Designing a minibinder against an AsnC family transcriptional regulator

Our starting design is a 64-residue minibinder that lays a helix against a helix of its target, an AsnC family transcriptional regulator, and pairs its second strand with a target strand.

Target: MDAIDRQLIDLLRDNARLPYAELARQVGLSAPAVHERVGKLESSGVIQGYRAEIHPEAVGLPLTAVIGIVHDSSGDTDGILEALREHREIESCYFMAGEESFLCKARVKTISDLERLIIELNRVKGVARTRTAIALSTKWEGRSQSASMERQASAASPG

Starting design: SNDPDVFPIRFEVPIDELEEYMDEILSYIDEFAASSDLLEIRVSKFRRGGRPWLRIDVTFRRRQ

Predicted structure:
Amino acid sequence: MDAIDRQLIDLLRDNARLPYAELARQVGLSAPAVHERVGKLESSGVIQGYRAEIHPEAVGLPLTAVIGIVHDSSGDTDGILEALREHREIESCYFMAGEESFLCKARVKTISDLERLIIELNRVKGVARTRTAIALSTKWEGRSQSASMERQASAASPG
Amino acid sequence: SNDPDVFPIRFEVPIDELEEYMDEILSYIDEFAASSDLLEIRVSKFRRGGRPWLRIDVTFRRRQ
Repeated sequence: MDAIDRQLIDLLRDNARLPYAELARQVGLSAPAVHERVGKLESSGVIQGYRAEIHPEAVGLPLTAVIGIVHDSSGDTDGILEALREHREIESCYFMAGEESFLCKARVKTISDLERLIIELNRVKGVARTRTAIALSTKWEGRSQSASMERQASAASPG
Repeated sequence: SNDPDVFPIRFEVPIDELEEYMDEILSYIDEFAASSDLLEIRVSKFRRGGRPWLRIDVTFRRRQ
């Protein structure tokens, strides 16, 4: 993956609705060349997909919680992961180094919904305990990394 | 913590009786959440009298 591909990824992470003509102008290529590059990024799985970012309050999910899950001595983390997948409230799931096996982000409508989710998770075979902290707000997610790292990598080109 | 507005509530219930008590537990939590901010819920399993139990620790902060 070269510097142009990285620039295309950064542009698309910021605005996936940019036309190929606009992408082409910004990276200094023809629109067909950009179309080919973006197509390769998609087919190779570098670009995993496109989704709208939605304010959760607008769809009736005002509560955000972070759930840490500790597995028991059985070590059946595959069973826990399968059970976590059954709960649509869980939007992110990380397998963690350290005491907590999983760290999850959940979005729910009410405190009662959150309590039911937590209780259901603690019924899962292999779960020893959970810790759920309420997020007061989401400040940002999915922000692209600094473009300055890319400029620094390309600075060797003679002027 | 030393914050005088932060307080815990605790429920302990046998896992096999949880369905019988769930609505009451939720009702208590909803009642406190009406006047307090929910900060954290901790759930763990323990054994008592040879039976598995849940311990549910809920931490609130009183609104000003």

Every structure and outcome here is computed, not measured in an assay. Residues numbered above 100 are the target's; the rest are the binder's.

Along the binder's helix, L18, M22, L26 and I29 lie against the target surface running from S112 to R123, while D23 forms a salt bridge with R116 and D30 hydrogen-bonds to S112. On the strand, L39, I41, V43 and K45 pair backbone to backbone with target I134, T132, T130 and A128. Each mutant is made from, and judged against, the best design so far, which we call the parent sequence.

1. Is it true that L18->R, L26->F and K45->T would leave binding unaffected? Prediction: No, binding would drop. No reliable pose emerges, so we must infer why. Arginine brings positive charge near target R123, and threonine is probably too short for lysine's hydrogen bonds to the backbone of N122, V124 and V127.

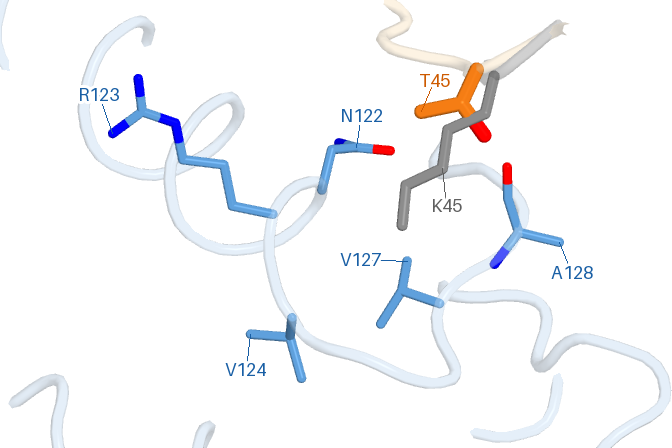
K45->T is overlaid on the parent's pose, with the old side chain gray, the new one orange, and target N122, V124 and V127 blue. In every panel, a dashed line is a polar contact in that particular model; the discussion ignores those that don't recur across predictions.

2. What would you expect L38->D, E40->K and L54->I to do to binding, if anything? Prediction: Probably weaken it. The mutant cannot be placed with confidence. Plausibly, aspartate suits the hydrophobic target pair I111 and I134 poorly, and lysine is repelled by R131, where glutamate rests in the parent.

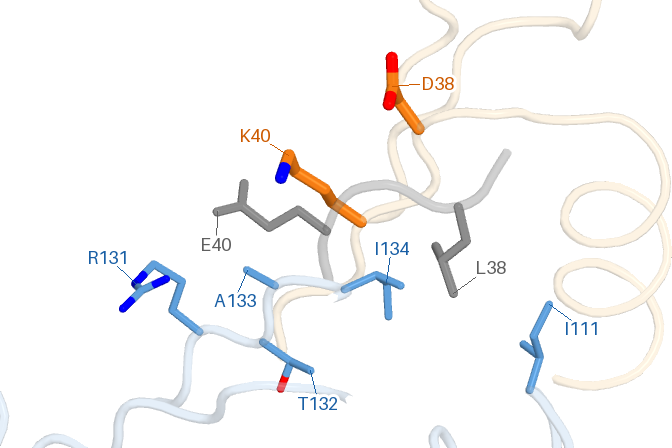
E40->K and L38->D are overlaid on the parent's pose near target I111, R131 and I134.

3. Is the mutant with E24->L, Y28->V and A33->G a stronger binder? Prediction: Yes, stronger, and it becomes the parent sequence. None of the new residues touches the target steadily, so the benefit looks indirect. The helix seems to resettle: I25 now meets target E115, L26 trades E115 for I111, and I29 also reaches I111.

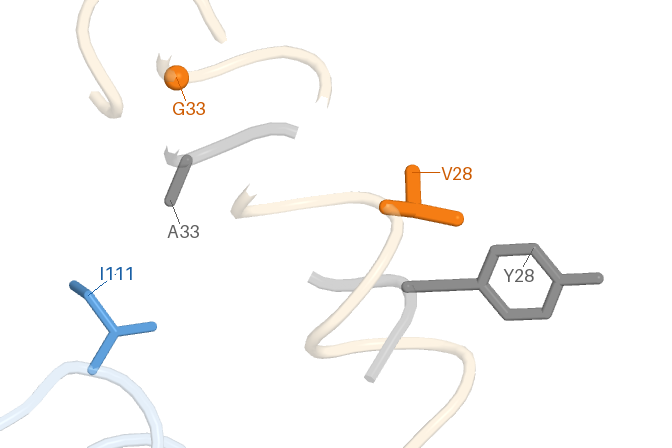
A33->G and Y28->V are shown with target I111.

4. What verdict would you give I15->L, L26->N and E40->P? Prediction: Very unfavourable; binding goes far down. The pose is uncertain, but asparagine would put a polar group against target I111, and proline could distort the strand between L39 and I41, both of which bond to the target's backbone.

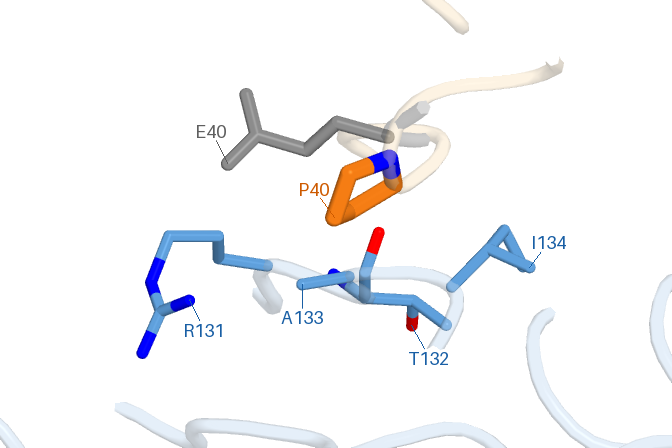
E40->P is laid onto the parent's pose beside target R131 to I134.

5. Is it true that L26->R, L39->V and V58->L would leave binding unaffected? Prediction: Yes, essentially unaffected, and we keep the parent sequence. R26 gives up target I111 but hydrogen-bonds to S112, while L38 picks up I111. V39 retains the bond to I134, as a backbone interaction can, and L58 makes no lasting contact.

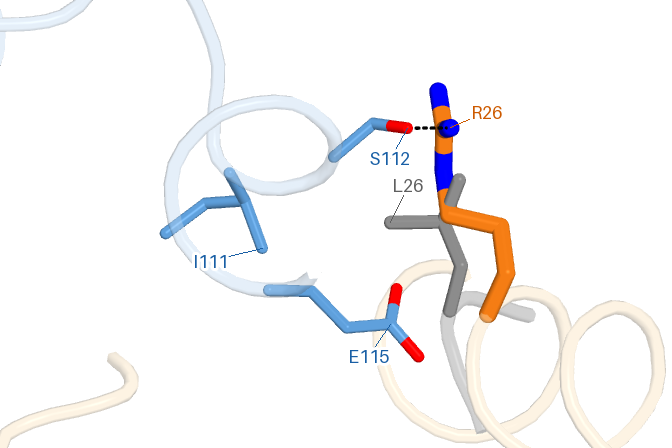
L26->R is shown with target I111, S112 and E115.

6. What would you expect from L18->F, E19->Q and L38->A? Prediction: Probably much weaker binding. With no dependable pose, consider what the parent has to lose. Glutamine lacks the charge for E19's salt bridge to target R116, alanine has less reach toward I134, and phenylalanine may fit I119 less well than leucine.

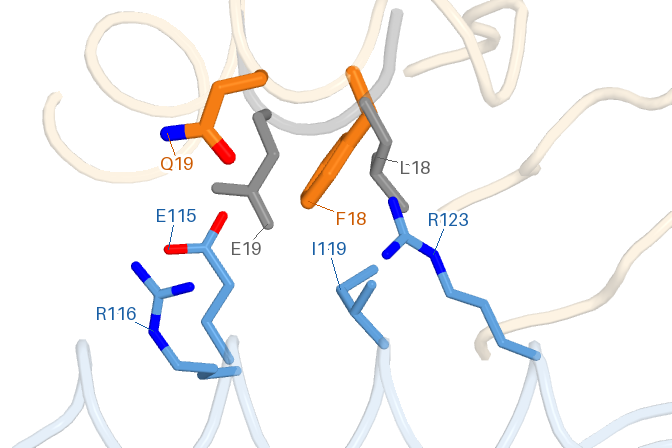
L18->F and E19->Q are overlaid on the parent's pose near target R116, I119 and R123.

7. Is the mutant with V28->K, E40->D and K45->R a stronger binder? Prediction: No, it's far weaker. Its placement is unresolved. Both strand substitutions conserve charge, so geometry may matter: aspartate has less reach toward target R131, and arginine's broad tip may not fit where lysine bonds to the backbone of N122 and V127.

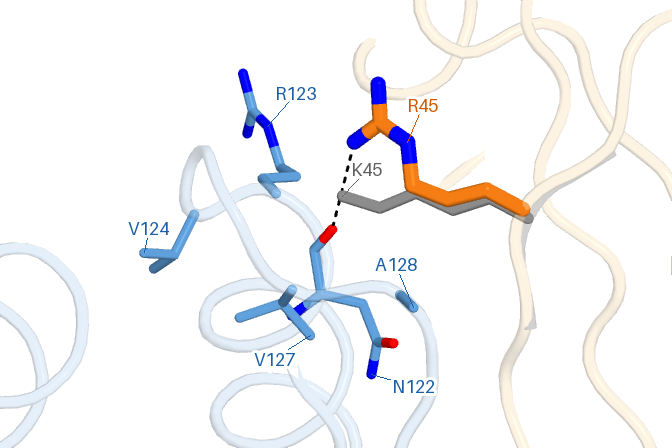
K45->R is shown with target N122, V124 and V127.

8. What is your verdict on L18->D, L38->E and K45->H? Prediction: Unfavourable; binding falls sharply. No convincing complex forms in the model. Acids replace the leucines covering target I119 and I134, and burying charge there is probably costly. Histidine may also miss lysine's backbone partners.

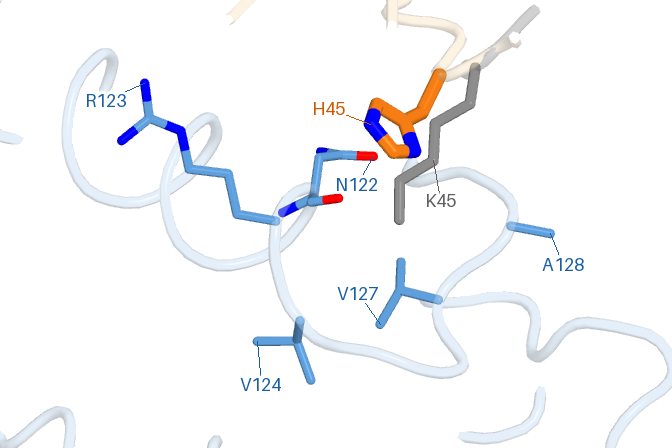
K45->H is laid onto the parent's pose beside target N122, V124 and V127.

9. Would I25->L, L38->F and L39->V leave binding unaffected? Prediction: No, binding would drop steeply. All three stay hydrophobic, yet the pose becomes doubtful. Since mutant 5 tolerates V39, suspicion falls on the bulky ring beside target I134 or the altered branching beside E115.

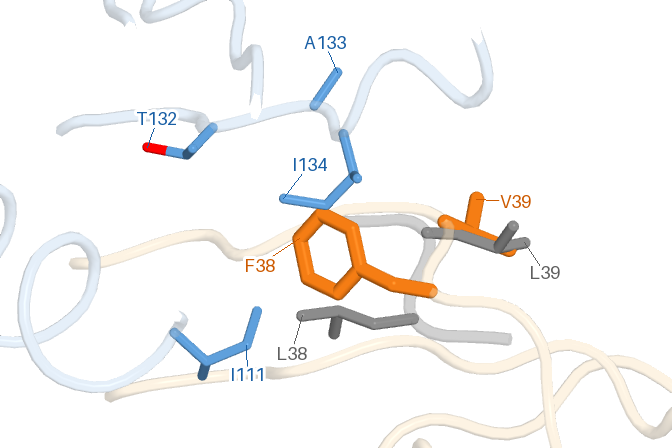
L39->V and L38->F are overlaid on the parent's pose near target I111 and I134.

10. What would you expect L26->F, L38->Y and L39->N to do? Prediction: Probably weaken binding greatly. We have no trustworthy pose, but the rings may crowd target I111 and I134, where leucines fit. Asparagine also favours strands less than leucine does, which could loosen the pairing.

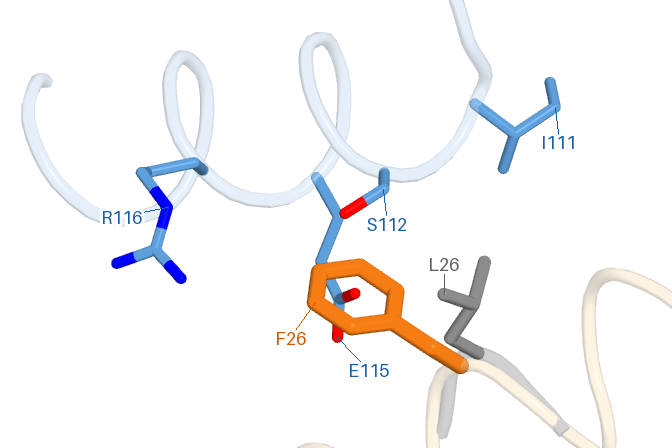
L26->F is laid onto the parent's pose beside target I111, S112, E115 and R116.

11. Do M22->K, E40->D and I41->Y make a stronger binder? Prediction: No, a weaker one. The docking is uncertain. Tyrosine may be too large for I41's place against target I118, and lysine brings charge to a spot bordered by R116 as well as E115.

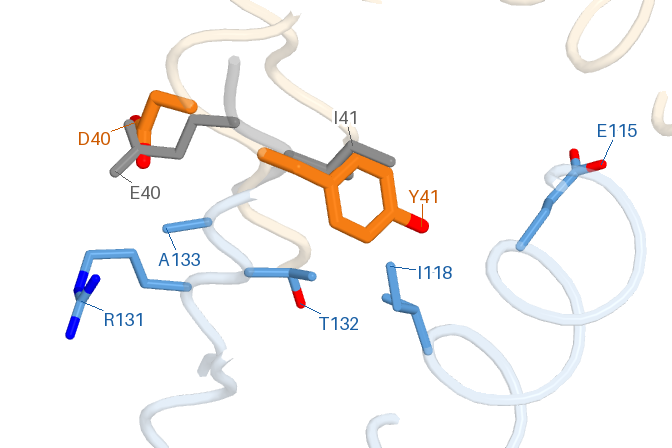
I41->Y and E40->D are overlaid on the parent's pose near target I118, R131 and T132.

12. What verdict would you give P8->A, S35->G and V58->N? Prediction: Very favourable; binding goes far up, and this becomes the parent sequence. Where valine has no steady contact, N58 on the third strand hydrogen-bonds to target E115, an amide being a natural donor to a carboxylate. M22 and I25 gain I119 and L18 gains R123, although M22 leaves R116, L26 leaves I111 and V43 leaves I118. A8 and G35 make no regular contact but could help indirectly.

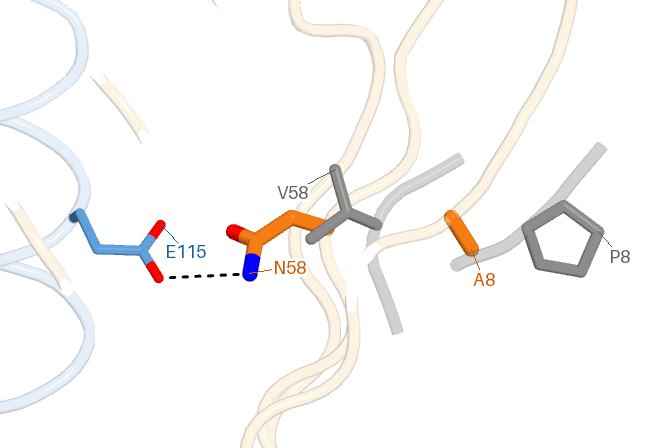
V58->N and P8->A are shown with target E115.

13. Is it true that I25->L, L26->R and G33->R would leave binding unaffected? Prediction: No, binding would drop sharply. L25 loses target E115 and I119. R33 reaches I111, but I29 loses its packing and D30 its bond to S112. R26 bonds to S112 while sitting near the like-charged R116. Mutant 5 tolerates that arginine, so the wider disturbance of the helix contacts seems the likelier cause.

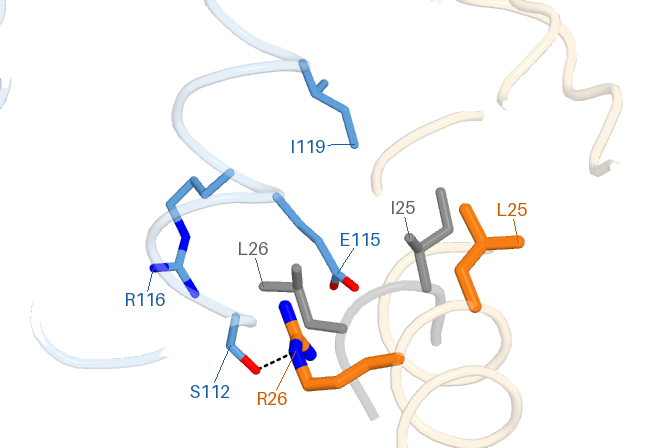
L26->R and I25->L are shown with target S112, E115, R116 and I119.

14. What would you expect from L26->M, R42->W and K45->F? Prediction: Probably much weaker binding. No pose is secure enough to inspect. Tryptophan removes a positive charge near target R131, which might seem helpful, but phenylalanine cannot replace lysine's hydrogen bonds to N122, V124 and V127. Methionine's share is unknown.

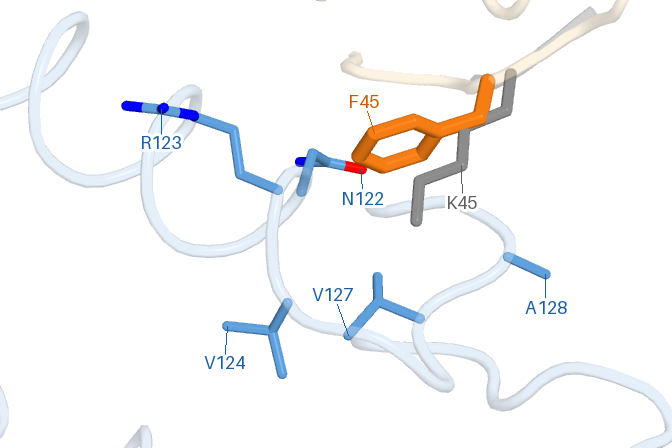
K45->F is laid onto the parent's pose beside target N122, V124 and V127.

15. Is the mutant with F11->N, I41->Y and L54->A a stronger binder? Prediction: No, it's far weaker. As in mutant 11, Y41 comes without a reliable pose, perhaps overfilling isoleucine's space against target L114, E115 and I118. Alanine would shorten L54's reach to N122, and losing both F11 and L54 may destabilise the binder itself.

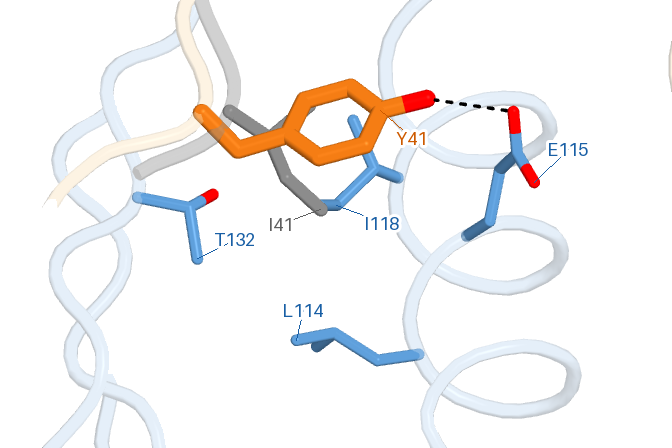
I41->Y is shown with target L114, E115, I118 and T132.

16. What is your verdict on L24->E, G35->S and N58->V? Prediction: Unfavourable; binding goes far down. Restoring these starting residues removes the hydrogen bond to target E115 and reverses the packing shifts of mutant 12, even though A8 remains. That supports a role for N58 without separating it from G35 or L24.

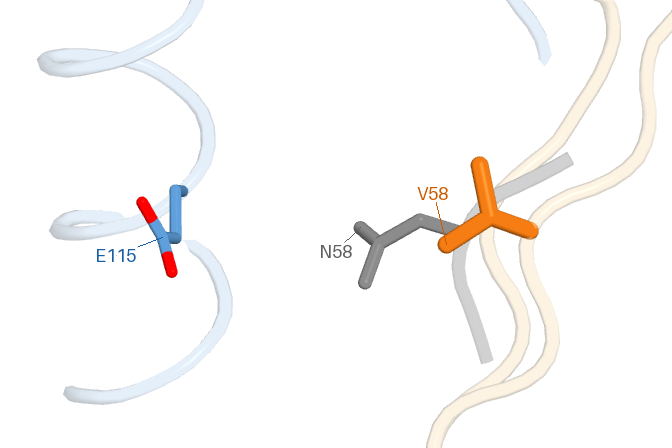
N58->V is shown with target E115.

17. Would D30->T, R42->F and F60->I leave binding unaffected? Prediction: No, binding would drop greatly. T30 only grazes target S112, which loses its hydrogen bonds to both that position and L26's backbone. F42 still rests on R131, now without repulsion, while I60 loses a faint contact with I111. The losses at S112 may outweigh any relief.

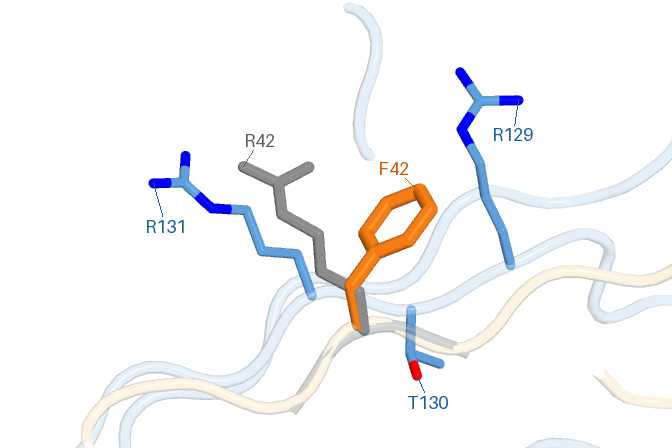
R42->F is shown with target R129, T130 and R131.

18. What would you expect I29->V, L38->R and S44->D to do? Prediction: Probably weaken binding a great deal. R38 keeps target I111 and I134 and adds a salt bridge to E115, and D44 settles against R129. But the smaller V29 loses I111 and merely brushes E115, while I25 lets go of E115 and I119. The new contacts apparently cannot make up for lost helix packing.

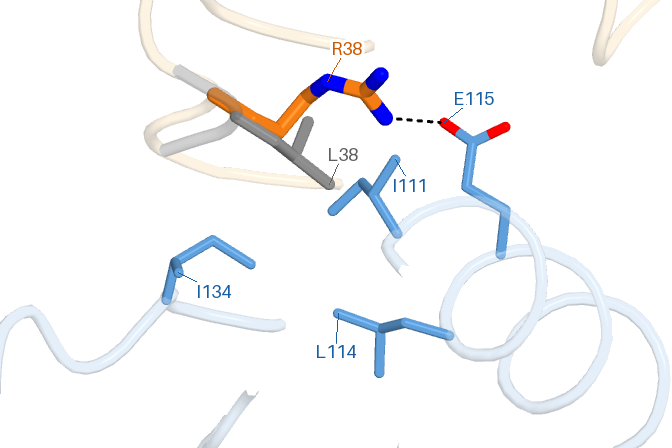
L38->R is shown with target I111, L114, E115 and I134.

19. Do L26->R, E40->D and N58->L make a stronger binder? Prediction: No, a far weaker one. Leucine cannot make N58's hydrogen bond to target E115, and the shorter D40 loses the salt bridge to R131. R26 still touches S112, but the hydrogen bonds there, including D30's, disappear. Any of these losses could contribute.

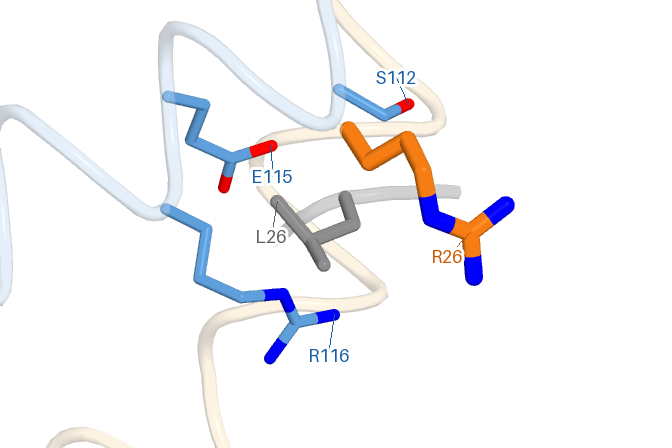
L26->R is shown with target S112, E115 and R116.

The best design overall is mutant 12, predicted to bind far better than the start. It carries E24->L, Y28->V and A33->G, together with P8->A, S35->G and V58->N.

Final design: SNDPDVFAIRFEVPIDELEEYMDLILSVIDEFGAGSDLLEIRVSKFRRGGRPWLRIDNTFRRRQ

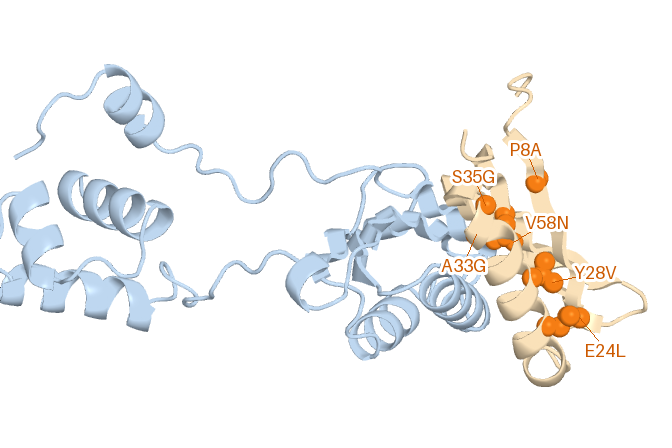
The final complex is shown with the target pale blue, the binder pale orange, and side chains that differ from the start as orange spheres.

So what does this target want? The predictions favour a strand whose backbone pairs with target I134, T132 and T130 through binder positions 39, 41 and 43. They favour nonaromatic hydrophobic side chains for packing: L38 against I111 and I134, I41 against I118, L18, M22, I25 and I56 around I119, and L26 and I29 beside E115. Polar partners complete the modelled interface: D30 for S112, E40 for R131, K45 for the backbone of N122, V124 and V127, and N58 for E115.

The predictions generally disfavour aromatic rings at 26, 38 and 41, charges at 18 and 38, and replacements for E40, K45 or N58, although every substitution is tested in company and none is judged alone. Both predicted gains come from keeping the main contact residues and changing positions that start with little or no contact.